Side-chain replacements in a minibinder against a FeoA-like domain

A phenylalanine projects from a helix of the target, a ferrous iron transporter FeoA-like domain-containing protein, next to a strand whose backbone is available for pairing. A 74-residue minibinder is modelled against this site. Every structure and every effect on binding described here comes from computation rather than measurement.

Target sequence: MTAASLSYPLAMARTGEQVRIIGLAGGRSVDQRLTDFGLAIGSTVRVVHNPMTGPMIVAVHESRVSLGMGMAQKMTVEPLEK

Starting binder sequence: DEFEKEFEGYRFRIEREVEPDGKIIIIRINLLDEDGNVVFQMFVVMPTEELENFDEDTLEELFREILEFYREQQ

The predicted pose of the binder on its target:
């Protein structure tokens, strides 16, 4: 791997970043529910606002979803090129 | 479990739902028009234990974000 991070928790994505979800670690039922909101492995999300001290907001499809810190930490993402 | 709040002259309807296994709370924050129709919606997803830290200040911050998004679409 290069010195640059290839993946990281969604909780660490900065406001304005577009990322792709590559991992979910909430357990089967939680992961299924996240998938229902469009937060599935392979999905692209845009970080609308991440205050780093509370819930973050992401845009997915036509919806806005706010994720508590503990939830965003269980979602692994990679930066979306371009 | 639902309630309404007014913020900055706008009406919001907040609906809370605990997933069956009790691990996740989903909160729907709905911005309403004058007729009570939902014109913008945000979902909050968090572990159940984080609900105690979801206070009124946090809710109002989300209201501001919702209004910002809504106004951009006008």
């Amino acid at each position: 791997m290069t010195a640059a991070s290839l993946s990281y928790p969604l909780a660490m994505a900065r406001t304005g970043e577009q990322v792709r979800i590559i991992g979910l670690a909430g357990g089967r039922s939680v992961d299924q529910r996240l998938t229902d909101f469009g937060l599935a492995i392979g999905s692209t999300v845009r970080v609308v606002h991440n205050p780093m001290t509370g819930p973050m907001i992401v845009a997915v499809h036509e919806s806005r979803v706010s994720l508590g810190m503990g939830m965003a930490q269980k979602m692994t993402v990679e930066p979306l090129e371009k | 479990d639902e309630f309404e709040k007014e913020f900055e002259g706008y009406r919001f309807r907040i609906e809370r739902e605990v997933e069956p296994d009790g691990k996740i709370i989903i909160i729907r924050i709905n911005l309403l028009d004058e007729d009570g129709n939902v014109v913008f919606q945000m979902f909050v997803v968090m572990p159940t234990e984080e609900l105690e830290n979801f206070d009124e200040d946090t809710l109002e911050e989300l209201f501001r974000e919702i209004l910002e998004f809504y106004r951009e679409q006008q």

At the outset, the binder's fourth strand runs along target Arg64 to Gly68, sharing backbone hydrogen bonds and placing side chains against that phenylalanine, Phe37. The binder's second helix lies over target Pro55, Ile57 and Arg64, and a binder loop reaches target Ser29 and Arg33. Each step alters the incumbent, the best design so far, and is judged against it.

The first step changes binder glutamate 65, which rests on target Ile57 from the second helix, to aspartate. The prediction is essentially unchanged, and the starting design remains the incumbent. The shorter acid still reaches Ile57, which may explain the tolerance, although contacts with target Arg33 and Leu67 lapse elsewhere.

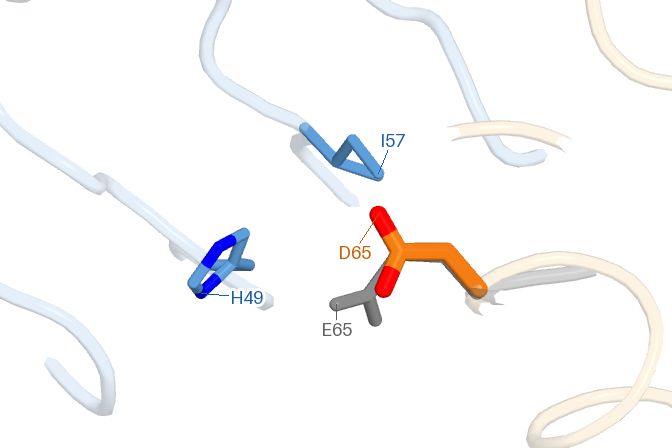
Binder glutamate 65 (old side chain, gray) to aspartate (new, orange), with target His49 and Ile57 in blue. The close-ups each come from a single predicted structure, whose polar contacts are dashed; the text counts only contacts that most of the models share.

A turn earlier in that helix, binder leucine 62, also against target Ile57, is changed to alanine. The variant comes out behind in the prediction and is set aside. No reliable pose emerges, but a lone methyl group is plausibly too short to reach the target's sheet.

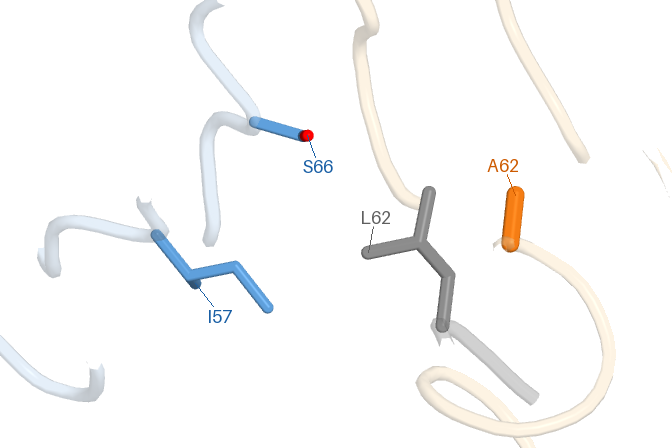
Binder leucine 62 to alanine, with target Ile57 and Ser66.

The next step changes binder phenylalanine 43 to isoleucine and glutamate 65 to histidine. The former, in the fourth strand, touches target Phe37 and bonds through its backbone to Arg64 and Ser66; the latter meets target Ile57. The predicted effect is strongly positive, and both replacements enter the incumbent. Binder Ile43 keeps the Phe37 contact and the Ser66 bond but loses the Arg64 bond, while binder His65 adds target His49 to Ile57. Isoleucine's preference for strands and the broader packing of the imidazole could each contribute, and their shares cannot be separated.

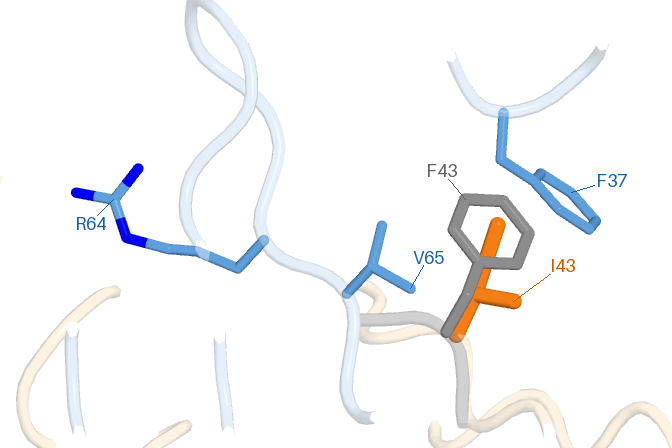
Binder phenylalanine 43 to isoleucine, with target Phe37, Arg64 and Val65.

Binder glutamate 61 to threonine alters a second-helix position with no persistent target contact. The variant draws level in the prediction and is not retained. Threonine likewise engages nothing steadily, probably leaving the interface as it was.

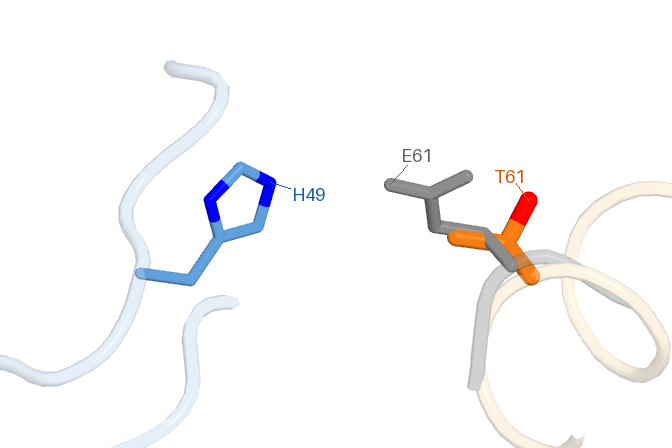
Binder glutamate 61 to threonine, with target His49.

Binder glutamate 19 to alanine is then paired with arginine 28 to glycine. The loop glutamate forms a salt bridge with target Arg33, whereas the third-strand arginine holds a like charge near it. The pair is expected to reduce affinity and is discarded. Neither new residue keeps in touch with the target. Any relief from repulsion may be outweighed by the missing salt bridge, or by glycine loosening the strand.

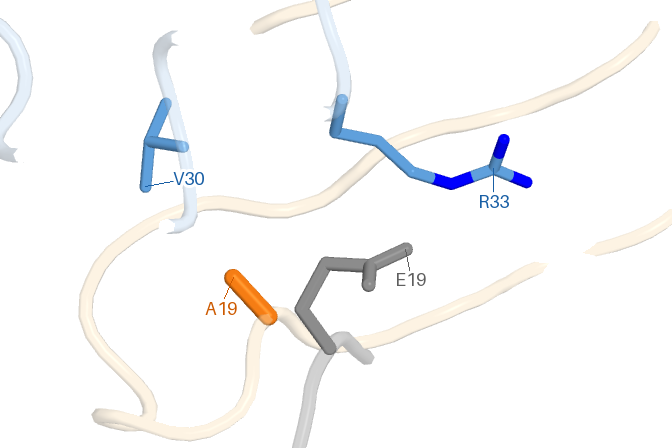
Binder glutamate 19 to alanine, with target Val30 and Arg33.

In the fourth strand, binder valine 44, which lies against target Ser66, is changed to serine. Predicted affinity scarcely moves, so valine stays. The new hydroxyl hydrogen-bonds to Ser66, and binder Met42 and Leu62 gain contacts nearby. These gains perhaps only offset the loss of valine's packing and strand preference.

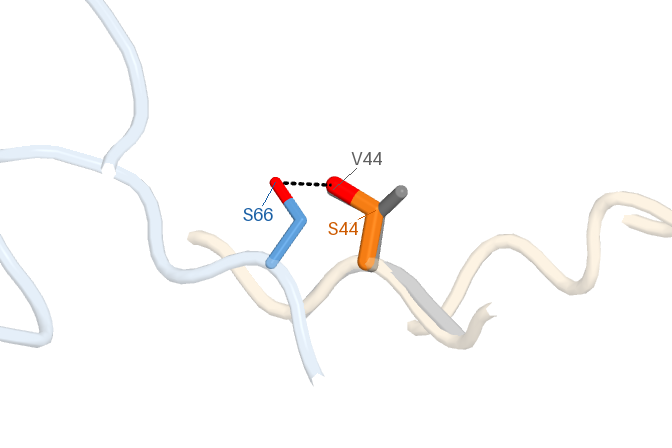
Binder valine 44 to serine, with target Ser66.

Another step takes binder aspartate 21 to glutamate and glutamate 50 to arginine. The loop aspartate hydrogen-bonds to target Ser29, and the first-helix glutamate to the backbone of target Met69 and Gly70. This variant comes out far behind in the prediction, and the incumbent stands. Its placement is too uncertain to interpret. Arginine cannot accept hydrogen bonds from backbone amides as a carboxylate can, a reasonable explanation, though the longer acid at 21 may share responsibility.

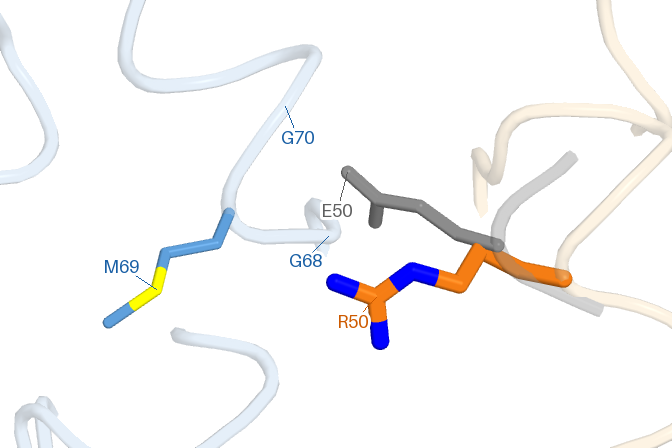
Binder glutamate 50 to arginine, with target Gly68, Met69 and Gly70.

Binder methionine 42 to tyrosine accompanies phenylalanine 69 to glutamate. In the incumbent, the fourth-strand methionine touches target Ile57 and Ser66, and the second-helix phenylalanine covers target Val48, Ile57 and Arg64. The predicted effect is strongly negative, and neither is kept. Binder Tyr42 meets Ile57 and Arg64, while binder Glu69 forms a salt bridge with Arg64 but leaves Val48 and Ile57. Farther off, binder Pro47 and Glu50 lose contacts around target Gly70. The new charge pair apparently cannot make up for the lost nonpolar cover and hydrogen bonds.

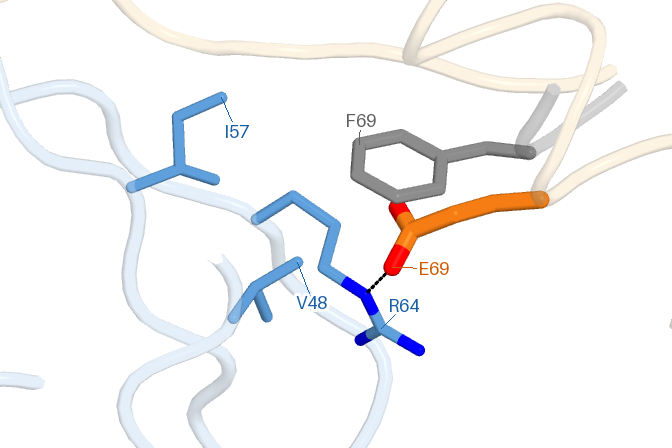
Binder phenylalanine 69 to glutamate, with target Val48, Ile57 and Arg64.

Binder leucine 62, still resting on target Ile57, is now changed to glutamine. The replacement is expected to enhance affinity and joins the incumbent. The amide hydrogen-bonds to target Ser66, and binder Met42 regains contact with target Arg64. Read alongside the alanine result, this suggests that the position needs reach, and that a polar tip is useful when it finds a partner.

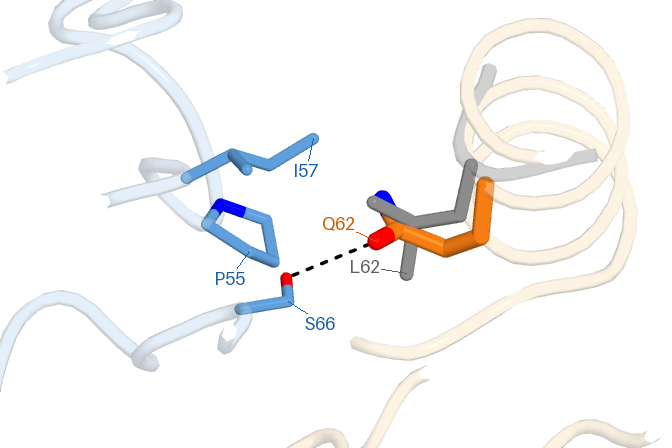
Binder leucine 62 to glutamine, with target Pro55, Ile57 and Ser66.

Neighbouring binder residues change together next, isoleucine 43 to tyrosine and valine 44 to proline. The isoleucine touches target Phe37 and shares a backbone bond with target Ser66, against which the valine sits. A large reduction in affinity is predicted, so both are dropped. The variant has no dependable pose. Proline lacks an amide hydrogen and fits poorly within strands, so it may disrupt the pairing, but an effect of tyrosine cannot be excluded.

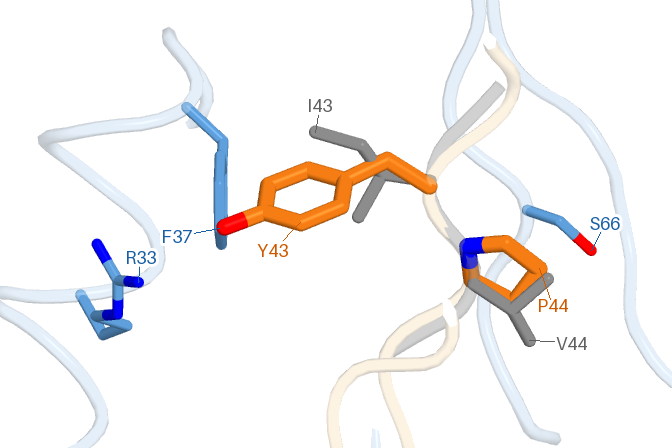
Binder isoleucine 43 to tyrosine and valine 44 to proline, superimposed on the earlier design's pose, with target Arg33, Phe37 and Ser66.

On the same strand, binder methionine 42 to phenylalanine is combined with methionine 46 to asparagine. The first contacts target Ile57, Arg64 and Ser66; the second only grazes target Gly68 and Met71. The prediction puts the variant well behind the incumbent, which is kept. With no trustworthy arrangement of the complex, contacts cannot explain this large drop. As with tyrosine, a rigid ring at 42 may fit badly, although neither ring is tested alone.

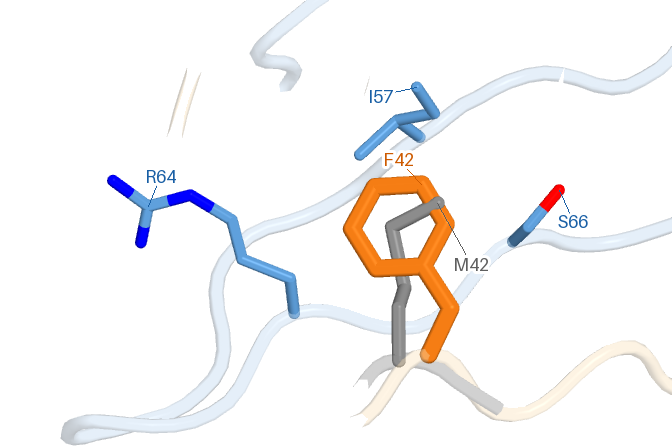
Binder methionine 42 to phenylalanine, with target Ile57, Arg64 and Ser66.

The following step changes binder isoleucine 43 to histidine and valine 45 to isoleucine. Both old residues touch target Phe37 and pair with the target backbone, and the valine also meets target Met71. The variant comes out ahead in the prediction and becomes the incumbent. Binder His43 preserves its predecessor's contacts, while Ile45 does so and extends to target Leu34, Val65 and Leu67. Its extra carbon plausibly fills this hydrophobic hollow more completely, though the histidine may also contribute.

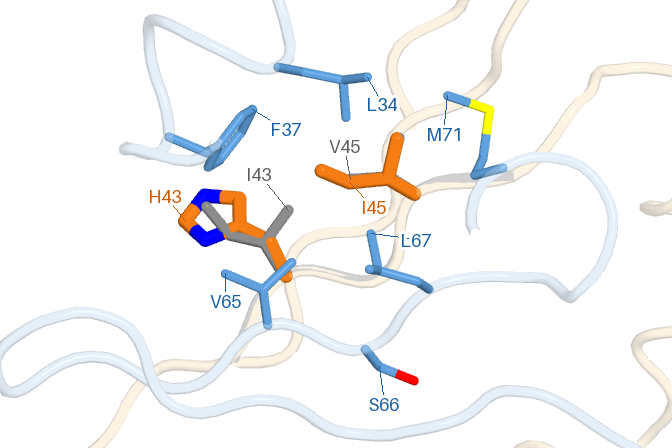
Binder valine 45 to isoleucine and isoleucine 43 to histidine, with target Leu34, Phe37, Val65, Ser66, Leu67 and Met71.

Binder aspartate 55 to threonine concerns a loop residue without a lasting partner on the target. The predicted effect is neutral, and aspartate remains. Threonine finds no partner either, so the charge here seems to matter little.

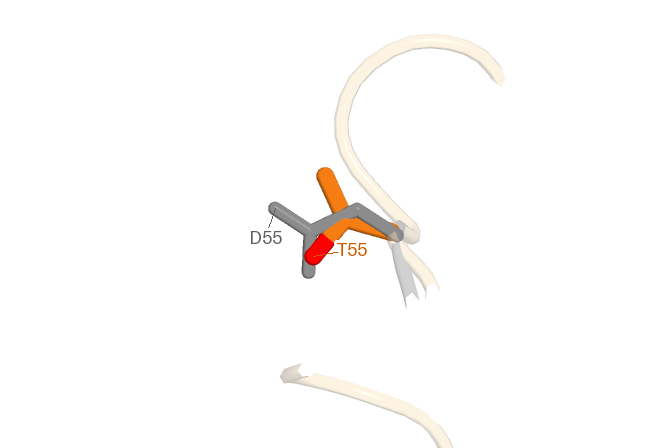
Binder aspartate 55 to threonine, with no target residue near enough to draw.

Binder glutamate 19 to lysine is tried with phenylalanine 69 to tyrosine. The glutamate pairs with target Arg33, and the ring lies on target Val48, Ile57 and Arg64. Together they are expected to reduce affinity, and the incumbent is unchanged. Binder Lys19 disengages and Tyr69 retains only Arg64, although binder Glu61 gains a hydrogen bond to target His49. Repulsion from Arg33 and a hydroxyl ill suited to a nonpolar patch are both credible causes.

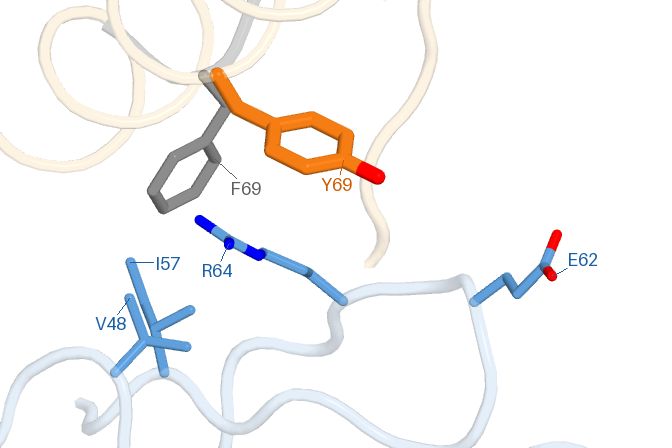
Binder phenylalanine 69 to tyrosine, with target Val48, Ile57, Glu62 and Arg64.

Binder glutamate 19, the partner of target Arg33, is next changed to valine, and binder phenylalanine 54, a loop residue on target Pro55, to arginine. The predicted effect is negative, and neither is carried forward. Binder Val19 touches Arg33 without a salt bridge, while Arg54 and Thr58 of the binder both fail to hold Pro55. Losing either the charge pair or the cover over the proline could account for the decline.

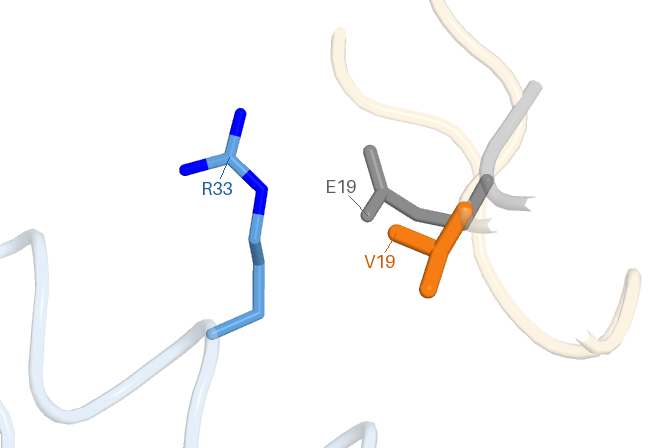
Binder glutamate 19 to valine, with target Arg33.

Binder aspartate 21 to serine comes with methionine 42 to leucine. The aspartate hydrogen-bonds to target Ser29, and the methionine now lies against target Ile57 and Arg64. In the prediction this pair comes out ahead, giving a new incumbent. Binder Ser21 only brushes target Ser29 and Val30, while binder Leu42 settles along target Arg64, Val65 and Ser66. Binder Glu19 exchanges its salt bridge for a hydrogen bond to Ser29, and binder Glu72 forms a salt bridge with Arg64. The benefit may lie in leucine's fit, the rearranged polar contacts, or both.

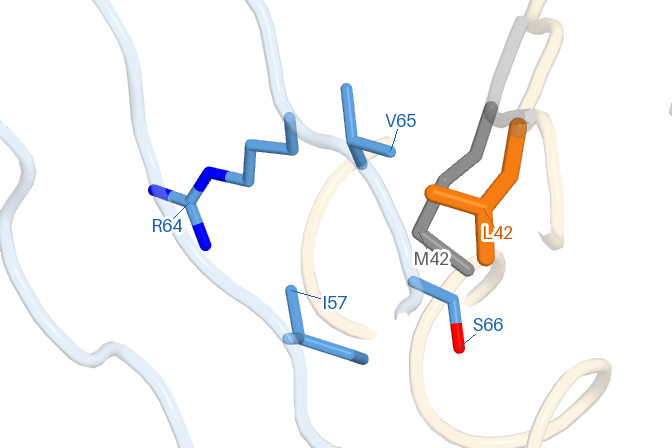
Binder methionine 42 to leucine, with target Ile57, Arg64, Val65 and Ser66.

This incumbent is the best design overall and is far ahead of the start in the prediction. It carries Ser21, Leu42, His43, Ile45, Gln62 and His65.

Final binder sequence: DEFEKEFEGYRFRIEREVEPSGKIIIIRINLLDEDGNVVFQLHVIMPTEELENFDEDTLEEQFRHILEFYREQQ

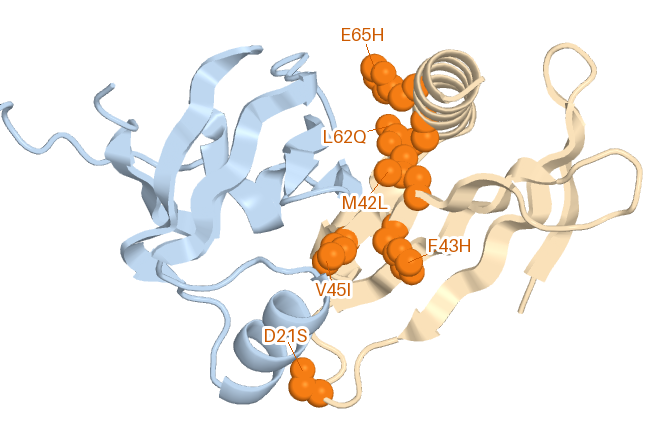
The whole final complex, with the target pale blue, the binder pale orange and side chains that differ from the start as orange spheres.

Against this target, the predictions favor a binder strand whose positions 43 and 45 pair with the backbone of target Ser66 and Gly68. Along it they favor an aliphatic residue such as leucine at 42, histidine or isoleucine at 43 against target Phe37, and isoleucine at 45 in the adjoining hollow, while 44 accepts valine or serine. On the binder's second helix they prefer glutamine at 62 to reach target Ser66, histidine at 65 by target His49 and Ile57, and phenylalanine at 69. Binder acids complete the rim: Glu17 and Glu19 by target Arg33, Glu50 at the backbone of target Gly70, and Glu72 by target Arg64.

The predictions disfavor shortening binder position 62 to alanine. Less certainly, since these replacements come in pairs, they argue against proline in the pairing strand, aromatic rings at 42, more polar residues at 54 or 69, and removing the acids at 19 or 50.